Biochemist: The target is a transferase from Bacteroides, possibly a single domain of it.

Target sequence: MINIKKIYHGLQTLFKYLPWLPQTIYFNFHYLPFGQAIKLPIILRKPRFVRLKGKVSIENDNVRFGMIVLGKFVNTCNPKNGTIFDIDGNLTFKGEAVFANNSAIMIQDNGTITIGVGMDCAGQLKCAKSIEIGNDCVIAYNTMVMDSDWHALTDIVTGKLVKKTVPVKIGNNNFISFNCLVTKGTVTPDFCTFTYNSHLCKKYNVEPYSLLGGNPCVLLDEGYYYNKKHN

Starting minibinder: MRLLGYSEEELRRHLEKMSKEEKIRLALIALILANSPQVSEQEKEDIFEAVQIIADSAGIESDEELLRALIEAYFRLAREAREAAS

Computed backbone of the complex, before any changes:
Amino acid sequence: MINIKKIYHGLQTLFKYLPWLPQTIYFNFHYLPFGQAIKLPIILRKPRFVRLKGKVSIENDNVRFGMIVLGKFVNTCNPKNGTIFDIDGNLTFKGEAVFANNSAIMIQDNGTITIGVGMDCAGQLKCAKSIEIGNDCVIAYNTMVMDSDWHALTDIVTGKLVKKTVPVKIGNNNFISFNCLVTKGTVTPDFCTFTYNSHLCKKYNVEPYSLLGGNPCVLLDEGYYYNKKHN
Amino acid sequence: MRLLGYSEEELRRHLEKMSKEEKIRLALIALILANSPQVSEQEKEDIFEAVQIIADSAGIESDEELLRALIEAYFRLAREAREAAS
């Protein structure tokens, strides 16, 4: 009969050198099936758990240790922060992803966020119904993506509520620079770049490789894209 | 929420498919999980029972053998975690 408790207490000094592994292991086994969870594909740094309900999934046949990093340290962000998790709905990762420190993921009950392969996010995702983000996207810090106004307005002429929630869909290979707002009903094509301080607020019927910006966001130029391979 | 809260039978089915090294890694993971703030005292006791089952399945019979194996597994996991953070 092995004295498991004695061994556990004897290892506490070693465990102190990896301070976020307990929460990382908890998160993986809380959400993922055993075969994925044991590989620890999701690594957390300084997580803040507001709510851990709903569902988190990895829709990828090829999971590996640390393929998803949430709260990754970036020198230009507050080192005391990680990623905030407020999950009542569903979060799906399709592959590798990095969320920098100061990021947040909030999903209302029955809301769904789907994130393609190769996410690089330093912003906040706040979902009431549906946010879909394609492959190889960058969301720079202080950018917020939300599919809802969260509070309805009433039209004084008709007396009707303005629709407060309209799904967001970001195409593949989008670069959304820092300090942007991506609000309800935003739909973007593939290979679009949005300059900093922009307000994305509608379905953008522009060609791929467009440069957009401003408040409200409009087409500025064509023939440019953010190439992750060269950055 | 289910931690390593599989039934004893479910745990043993997983273990049948695992090498000794994988079993030791699972035991280490379970002991680290016991330090999570989200784990209750009852769940911690369940984890300790699970670790005994894992050690038995790995053919480990002494405290010294298990401790040595866990320390080796710990440094491997620490390397993986450091590399993932870089």

Structural biologist: Every structure and change in binding here is a computer prediction, not a measurement.

Biochemist: What happens with the binder edits Lys44 to Gln and Phe75 to Leu?

Structural biologist: The modelled interaction gets weaker. On helix 3, Gln44 hydrogen-bonds to target Tyr8, which the lysine only grazes. On helix 4, Leu75 gives up a faint contact with target Leu14. Elsewhere, packing on target Pro22 and Phe65 thins, while binder Asn35 gains target Phe15. Neither edit can be blamed alone, and the start remains the baseline.

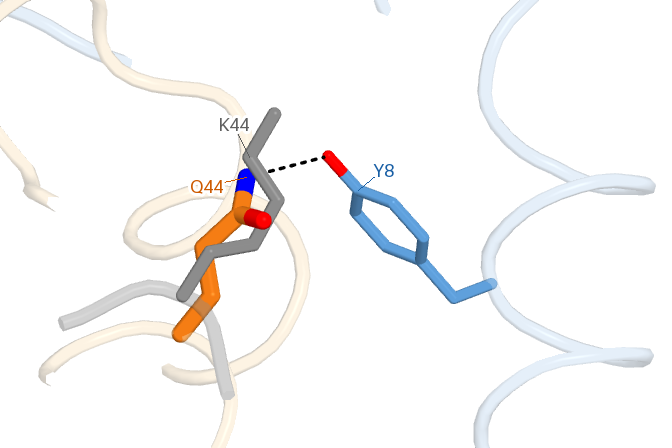
Lys44 to Gln beside target Tyr8, with the old side chain gray, the new one orange and the target blue. Throughout, dashed lines are the polar contacts of just the one model drawn; the text counts only contacts that most of the models share.

Biochemist: How about His14 to Phe with Gln52 to Glu?

Structural biologist: This pair also weakens the modelled interaction. Either ring at position 14, on helix 1, rests against target Phe34. On helix 3, Glu52 touches target Ile4 but loses glutamine's hydrogen bond to the backbone of target Ile2. Glutamate lacks the amide's donor group, which may contribute, though the edits aren't separated.

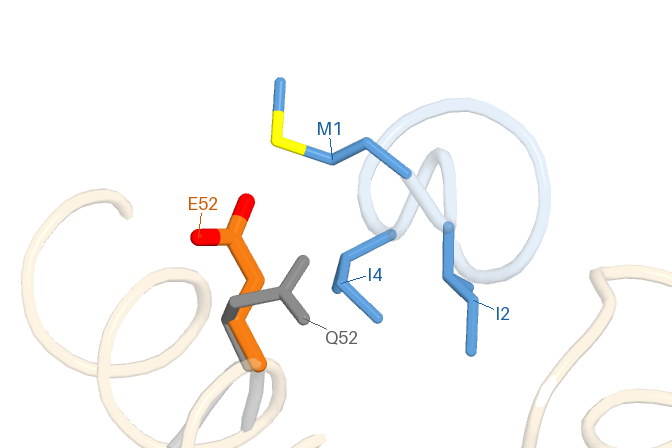
Gln52 to Glu with target Met1, Ile2 and Ile4.

Biochemist: What does Asn35 to Met do?

Structural biologist: The modelled interaction becomes much weaker. Asn35, on helix 2, hydrogen-bonds to target Tyr8 and Gln12. Methionine is a poor substitute for those polar links, a plausible cause, but this design can't be placed reliably on the target, so its contacts are unknown.

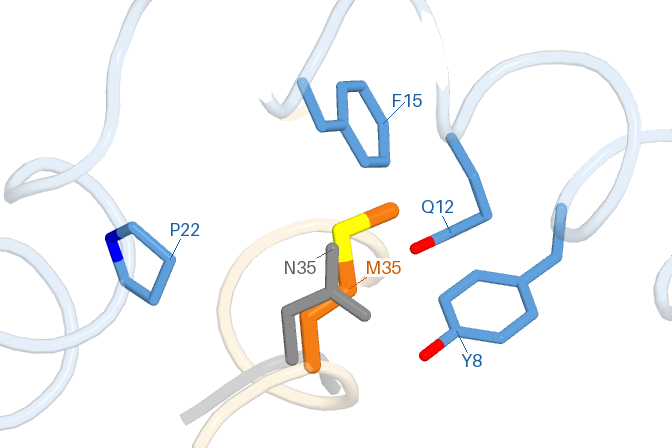
Asn35 to Met, laid onto the earlier design's pose, with target Tyr8, Gln12, Phe15 and Pro22.

Biochemist: And Ile32 to Ala?

Structural biologist: It gives a weaker predicted interaction. From helix 2, Ile32 nestles among target Phe15, Leu21, Pro22 and Ile25. Alanine reaches only Phe15, probably leaving this hydrophobic patch underfilled despite some new contacts elsewhere.

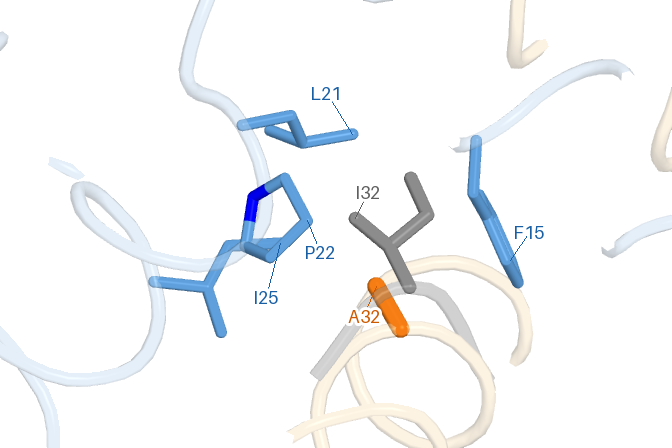
Ile32 to Ala among target Phe15, Leu21, Pro22 and Ile25.

Biochemist: What about Asn35 to Glu?

Structural biologist: The modelled interaction gets stronger. Glu35 keeps the hydrogen bonds to target Tyr8 and Gln12 and the packing against Tyr8 and Pro22, and adds target Phe15. Its extra length seems to supply packing while preserving the hydrogen-bonding tip that methionine lacks. This design becomes the baseline.

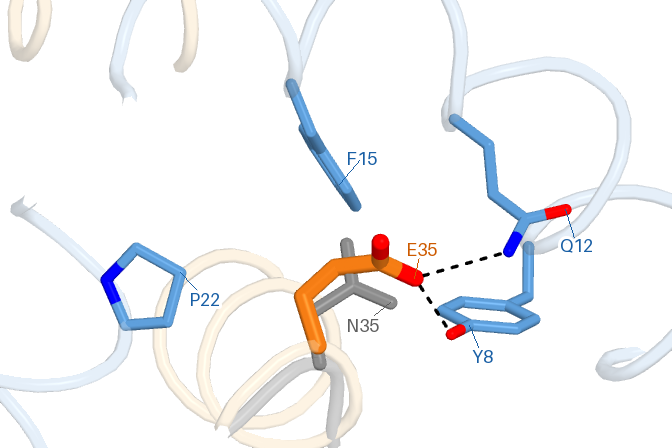
Asn35 to Glu with target Tyr8, Gln12, Phe15 and Pro22.

Biochemist: What follows from Met1 to Arg plus Leu77 to Val?

Structural biologist: A much weaker modelled interaction. In the baseline, binder Met1 has no consistent partner, while Leu77, on helix 4, lies against target Leu21 and Phe65. Shortening that leucine is the likelier cause, but with two edits and no dependable placement of the binder, that is only an inference.

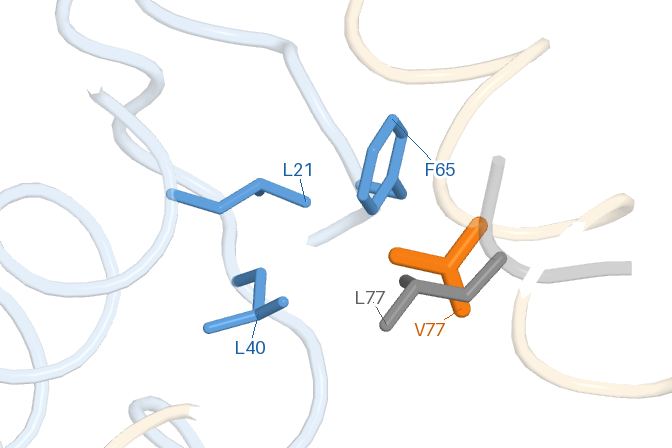
Leu77 to Val with target Leu21, Leu40 and Phe65.

Biochemist: How does Tyr74 to Arg fare?

Structural biologist: The predicted interaction is about as strong as before. On helix 4, arginine preserves tyrosine's hydrogen bond to the backbone of target Leu14 and its packing on target Leu14 and Leu18. That may suffice, although its contact with target Phe15 and a few others elsewhere disappear. The baseline keeps tyrosine.

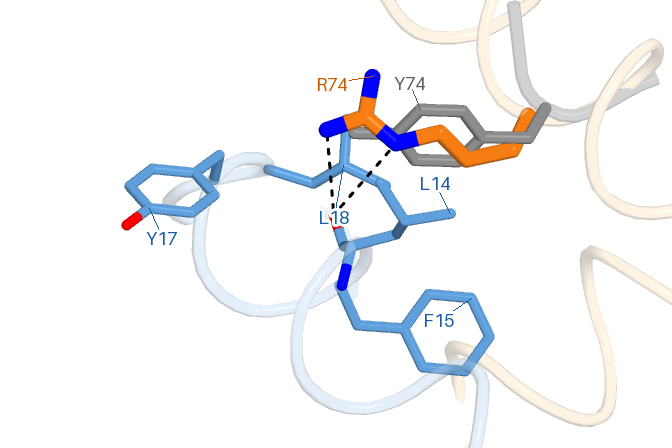
Tyr74 to Arg with target Leu14, Phe15, Tyr17 and Leu18.

Biochemist: And Glu80 to Ile?

Structural biologist: The modelled interaction weakens sharply. Either side chain meets target Phe65 from helix 4, but with isoleucine, nearby binder Leu77 loses its hold on that ring. Disturbing a neighbor may be part of the cost, though it hardly explains the size.

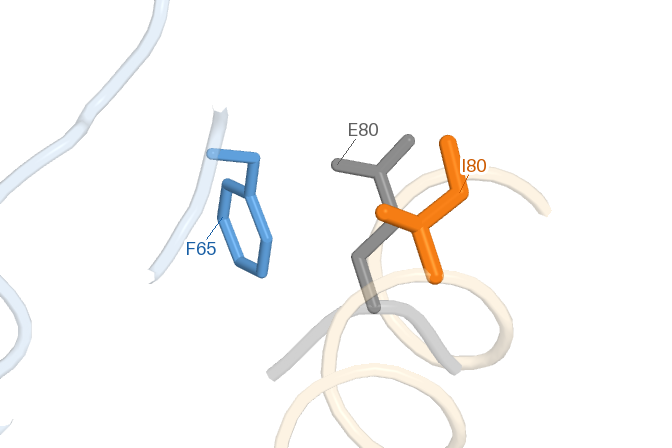
Glu80 to Ile beside target Phe65.

Biochemist: What about Leu33 to Lys together with Glu35 to Gln?

Structural biologist: Together they make the predicted interaction much weaker. Leu33, on helix 2, sits against target Ile25 and Tyr26, whereas lysine only skims target Ile25 and Phe29. Gln35 keeps its packing and the hydrogen bond to target Tyr8, but loses the one to Gln12. A charge on a hydrophobic surface, the missing bond or both could be responsible.

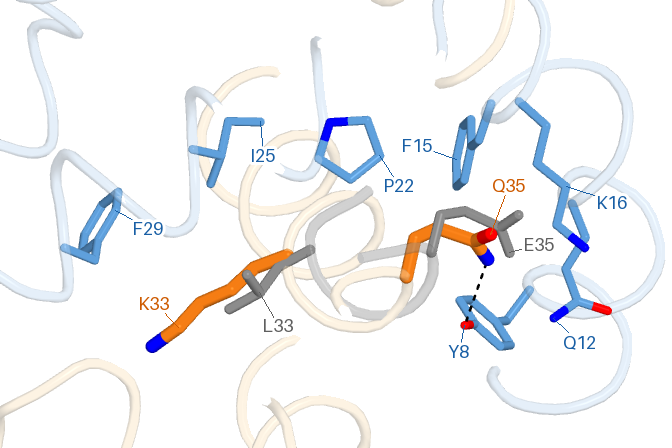
Leu33 to Lys and Glu35 to Gln with target Tyr8, Gln12, Phe15, Ile25 and Phe29.

Biochemist: What does Gln38 to Ile give?

Structural biologist: The modelled interaction is far weaker. In the binder loop after helix 2, both residues contact target Tyr26 and Phe49, so the contacts don't explain it. Possibly a side chain that branches close to the backbone suits this loop poorly.

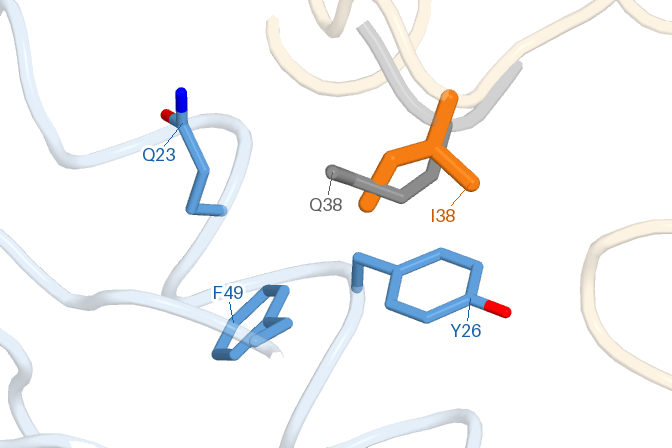
Gln38 to Ile with target Gln23, Tyr26 and Phe49.

Biochemist: And Phe48 to Tyr?

Structural biologist: Predicted strength holds about level. Both rings lie against target Ile4, Lys5 and Tyr8 from helix 3, and the added hydroxyl finds no hydrogen bond with the target. Phenylalanine stays in the baseline.

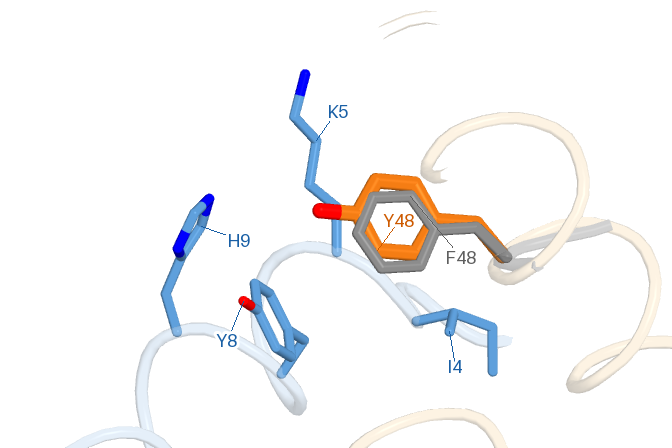
Phe48 to Tyr with target Ile4, Lys5, Tyr8 and His9.

Biochemist: What happens with Ala81 to Met?

Structural biologist: The modelled interaction gets much stronger. Alanine, near the end of helix 4, scarcely reaches target Phe65. Methionine extends to target Leu18, Leu21, Ile43 and Phe65, so its long, flexible side chain probably buries hydrophobic surface that alanine leaves open. Met81 joins Glu35 in the baseline.

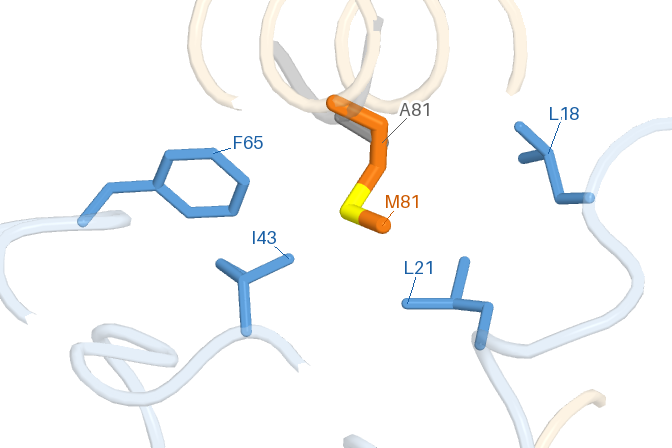
Ala81 to Met with target Leu18, Leu21, Ile43 and Phe65.

Biochemist: What does Ile32 to Ala do on this baseline?

Structural biologist: This time the modelled interaction is essentially unchanged. Ala32 touches target Phe15 and Leu21 but loses Pro22 and Ile25, and binder Met81 loses target Leu18. The edits adopted since the start may cushion the smaller side chain, so an edit's cost can depend on its background. Ile32 is kept.

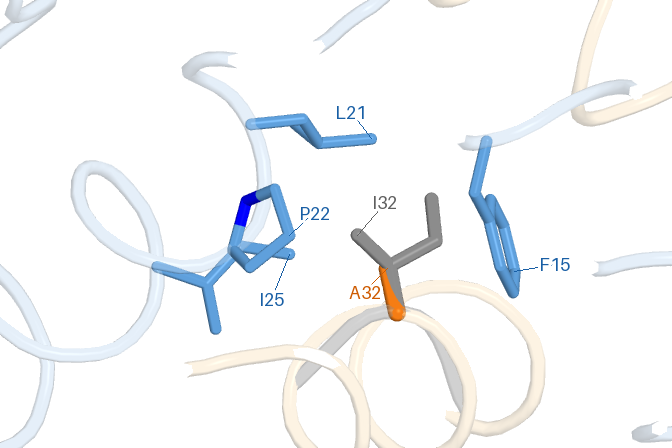
Ile32 to Ala with target Phe15, Leu21, Pro22 and Ile25.

Biochemist: How about Ile24 to Val?

Structural biologist: It makes no real difference to the predicted interaction. Neither residue at this helix 2 position has a lasting contact with the target, which probably explains why. The edit isn't carried forward.

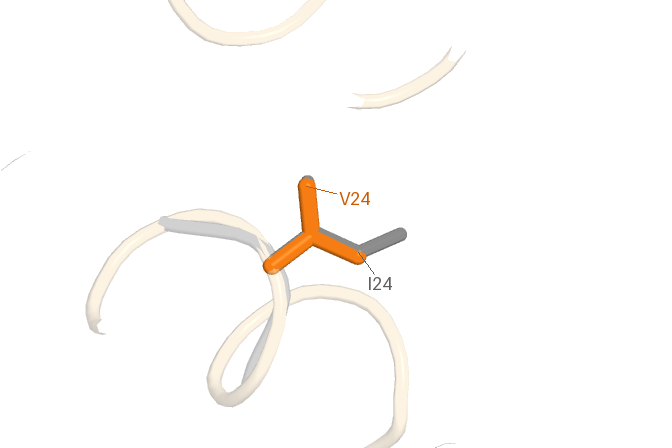
Ile24 to Val, with no target residue close enough to draw.

Biochemist: And Phe48 to Leu?

Structural biologist: The modelled interaction stays about the same. Leucine covers the same target residues, Ile4, Lys5 and Tyr8, while binder Gln52 and Ile60 pick up target Ile4 and Ile2, respectively. Hydrophobic bulk seems sufficient here, aromatic or not. The baseline is unchanged.

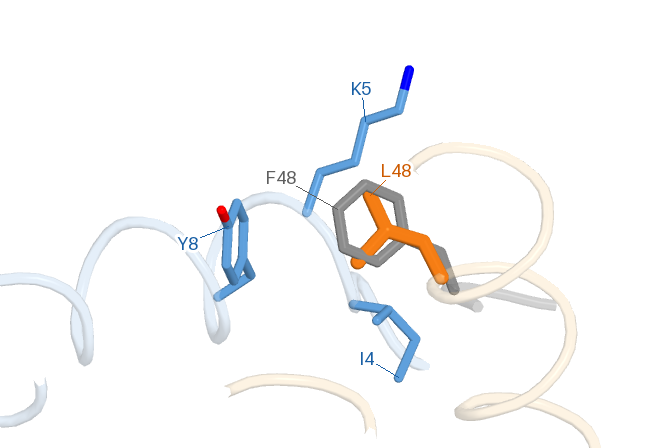
Phe48 to Leu with target Ile4, Lys5 and Tyr8.

Biochemist: What comes of Leu77 to Lys?

Structural biologist: A large weakening of the modelled interaction. Leucine's packing against target Leu21 and Phe65 gives way to glancing contacts with those two and target Leu40, and binder Ile29 loses Leu40. A charged amine is probably costly among side chains that can't replace the water around it.

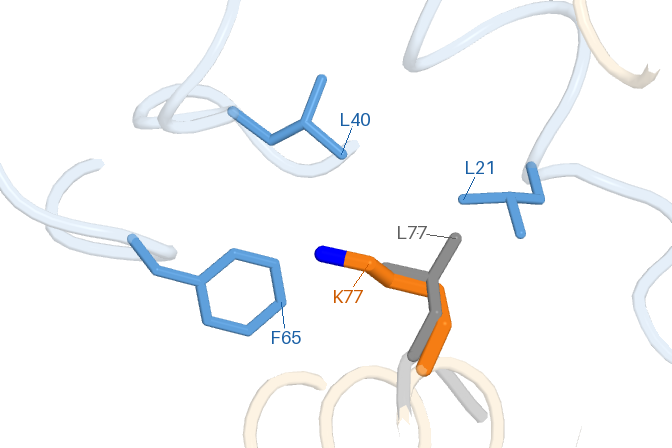
Leu77 to Lys with target Leu21, Leu40 and Phe65.

Biochemist: What about Leu67 to Glu with Met81 to Val?

Structural biologist: The modelled interaction strengthens, and both helix 4 edits enter the baseline. Position 67 shifts from target Leu11 to Ile7, while binder Ile71 takes up Leu11. Val81 retains target Leu18 and Leu21 but gives up Ile43 and Phe65. These contacts don't clearly explain the gain, and neither edit can be credited alone.

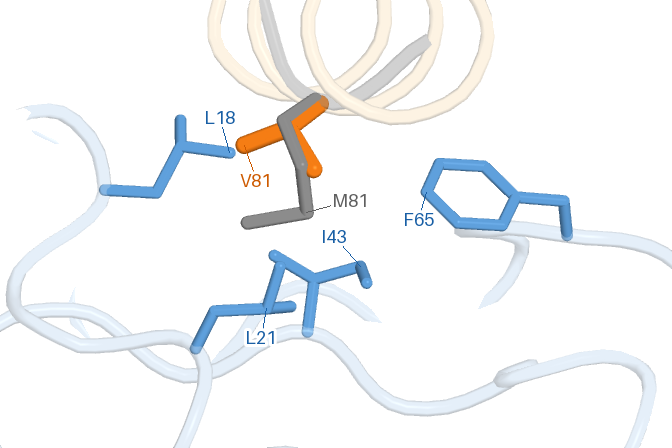
Met81 to Val with target Leu18, Leu21, Ile43 and Phe65.

Biochemist: And Ile32 to Val?

Structural biologist: The predicted interaction hardly moves. Valine still reaches target Phe15, Leu21, Pro22 and Ile25, so it appears large enough for the patch, although binder Val81 loses Leu21. The baseline retains isoleucine.

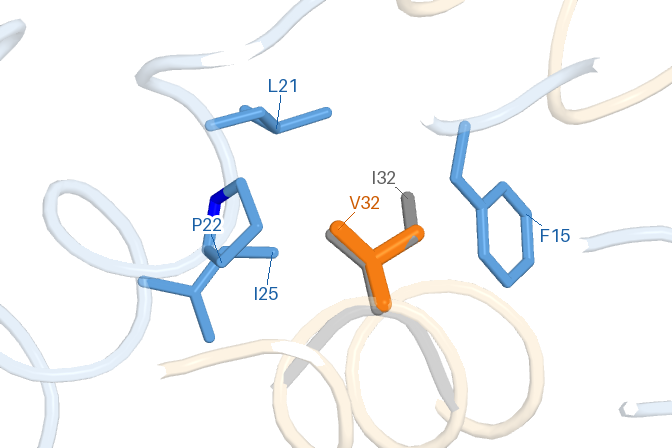
Ile32 to Val with target Phe15, Leu21, Pro22 and Ile25.

Biochemist: Which design comes out best overall?

Structural biologist: The one carrying Asn35 to Glu, Leu67 to Glu and Ala81 to Val. Its modelled interaction is much stronger than the starting design's, and its interface is predicted with confidence.

Final sequence: MRLLGYSEEELRRHLEKMSKEEKIRLALIALILAESPQVSEQEKEDIFEAVQIIADSAGIESDEELERALIEAYFRLAREVREAAS

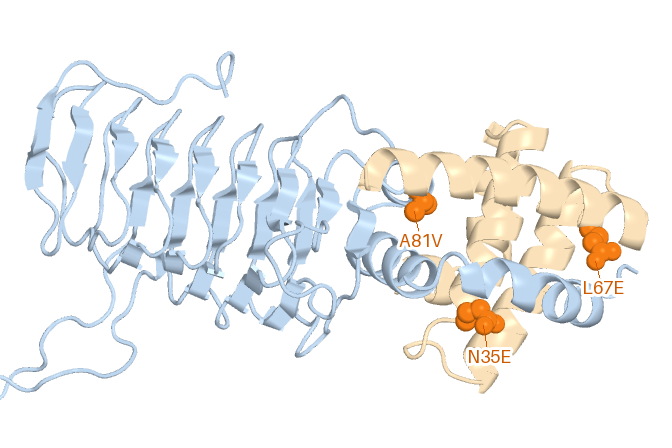
The whole final complex, with the target pale blue, the binder pale orange and side chains that differ from the start as orange spheres.

Biochemist: So what does this target want from a binder?

Structural biologist: The predictions favor a broad hydrophobic face with a few well-placed polar groups. Binder Ile29, Ile32 and Leu33 on helix 2 cover the surface around target Ile25, while Tyr74, Leu77 and Val81 on helix 4 cover target Leu14, Leu18, Leu21 and Phe65. On helix 3, Phe48 lies against target Ile4 and Tyr8, Glu45 forms a salt bridge with target Lys5, and Gln52 bonds to the backbone of target Ile2.

At binder position 35 they favor glutamate, which combines packing with hydrogen bonds to target Tyr8 and Gln12. At 81 they favor a hydrophobic side chain larger than alanine: methionine, or valine when paired with Glu67. There is latitude for tyrosine or leucine at 48, arginine at 74 and valine at 32, though alanine at 32 is tolerated only in a later background.

They disfavor lysine at binder position 77, methionine at 35 and isoleucine at 38 or 80, so adding hydrophobicity is no general recipe, even beside the target's aromatic rings. Lysine at 33, glutamate at 52 and valine at 77 also look unfavorable, with less certainty because each comes with another edit.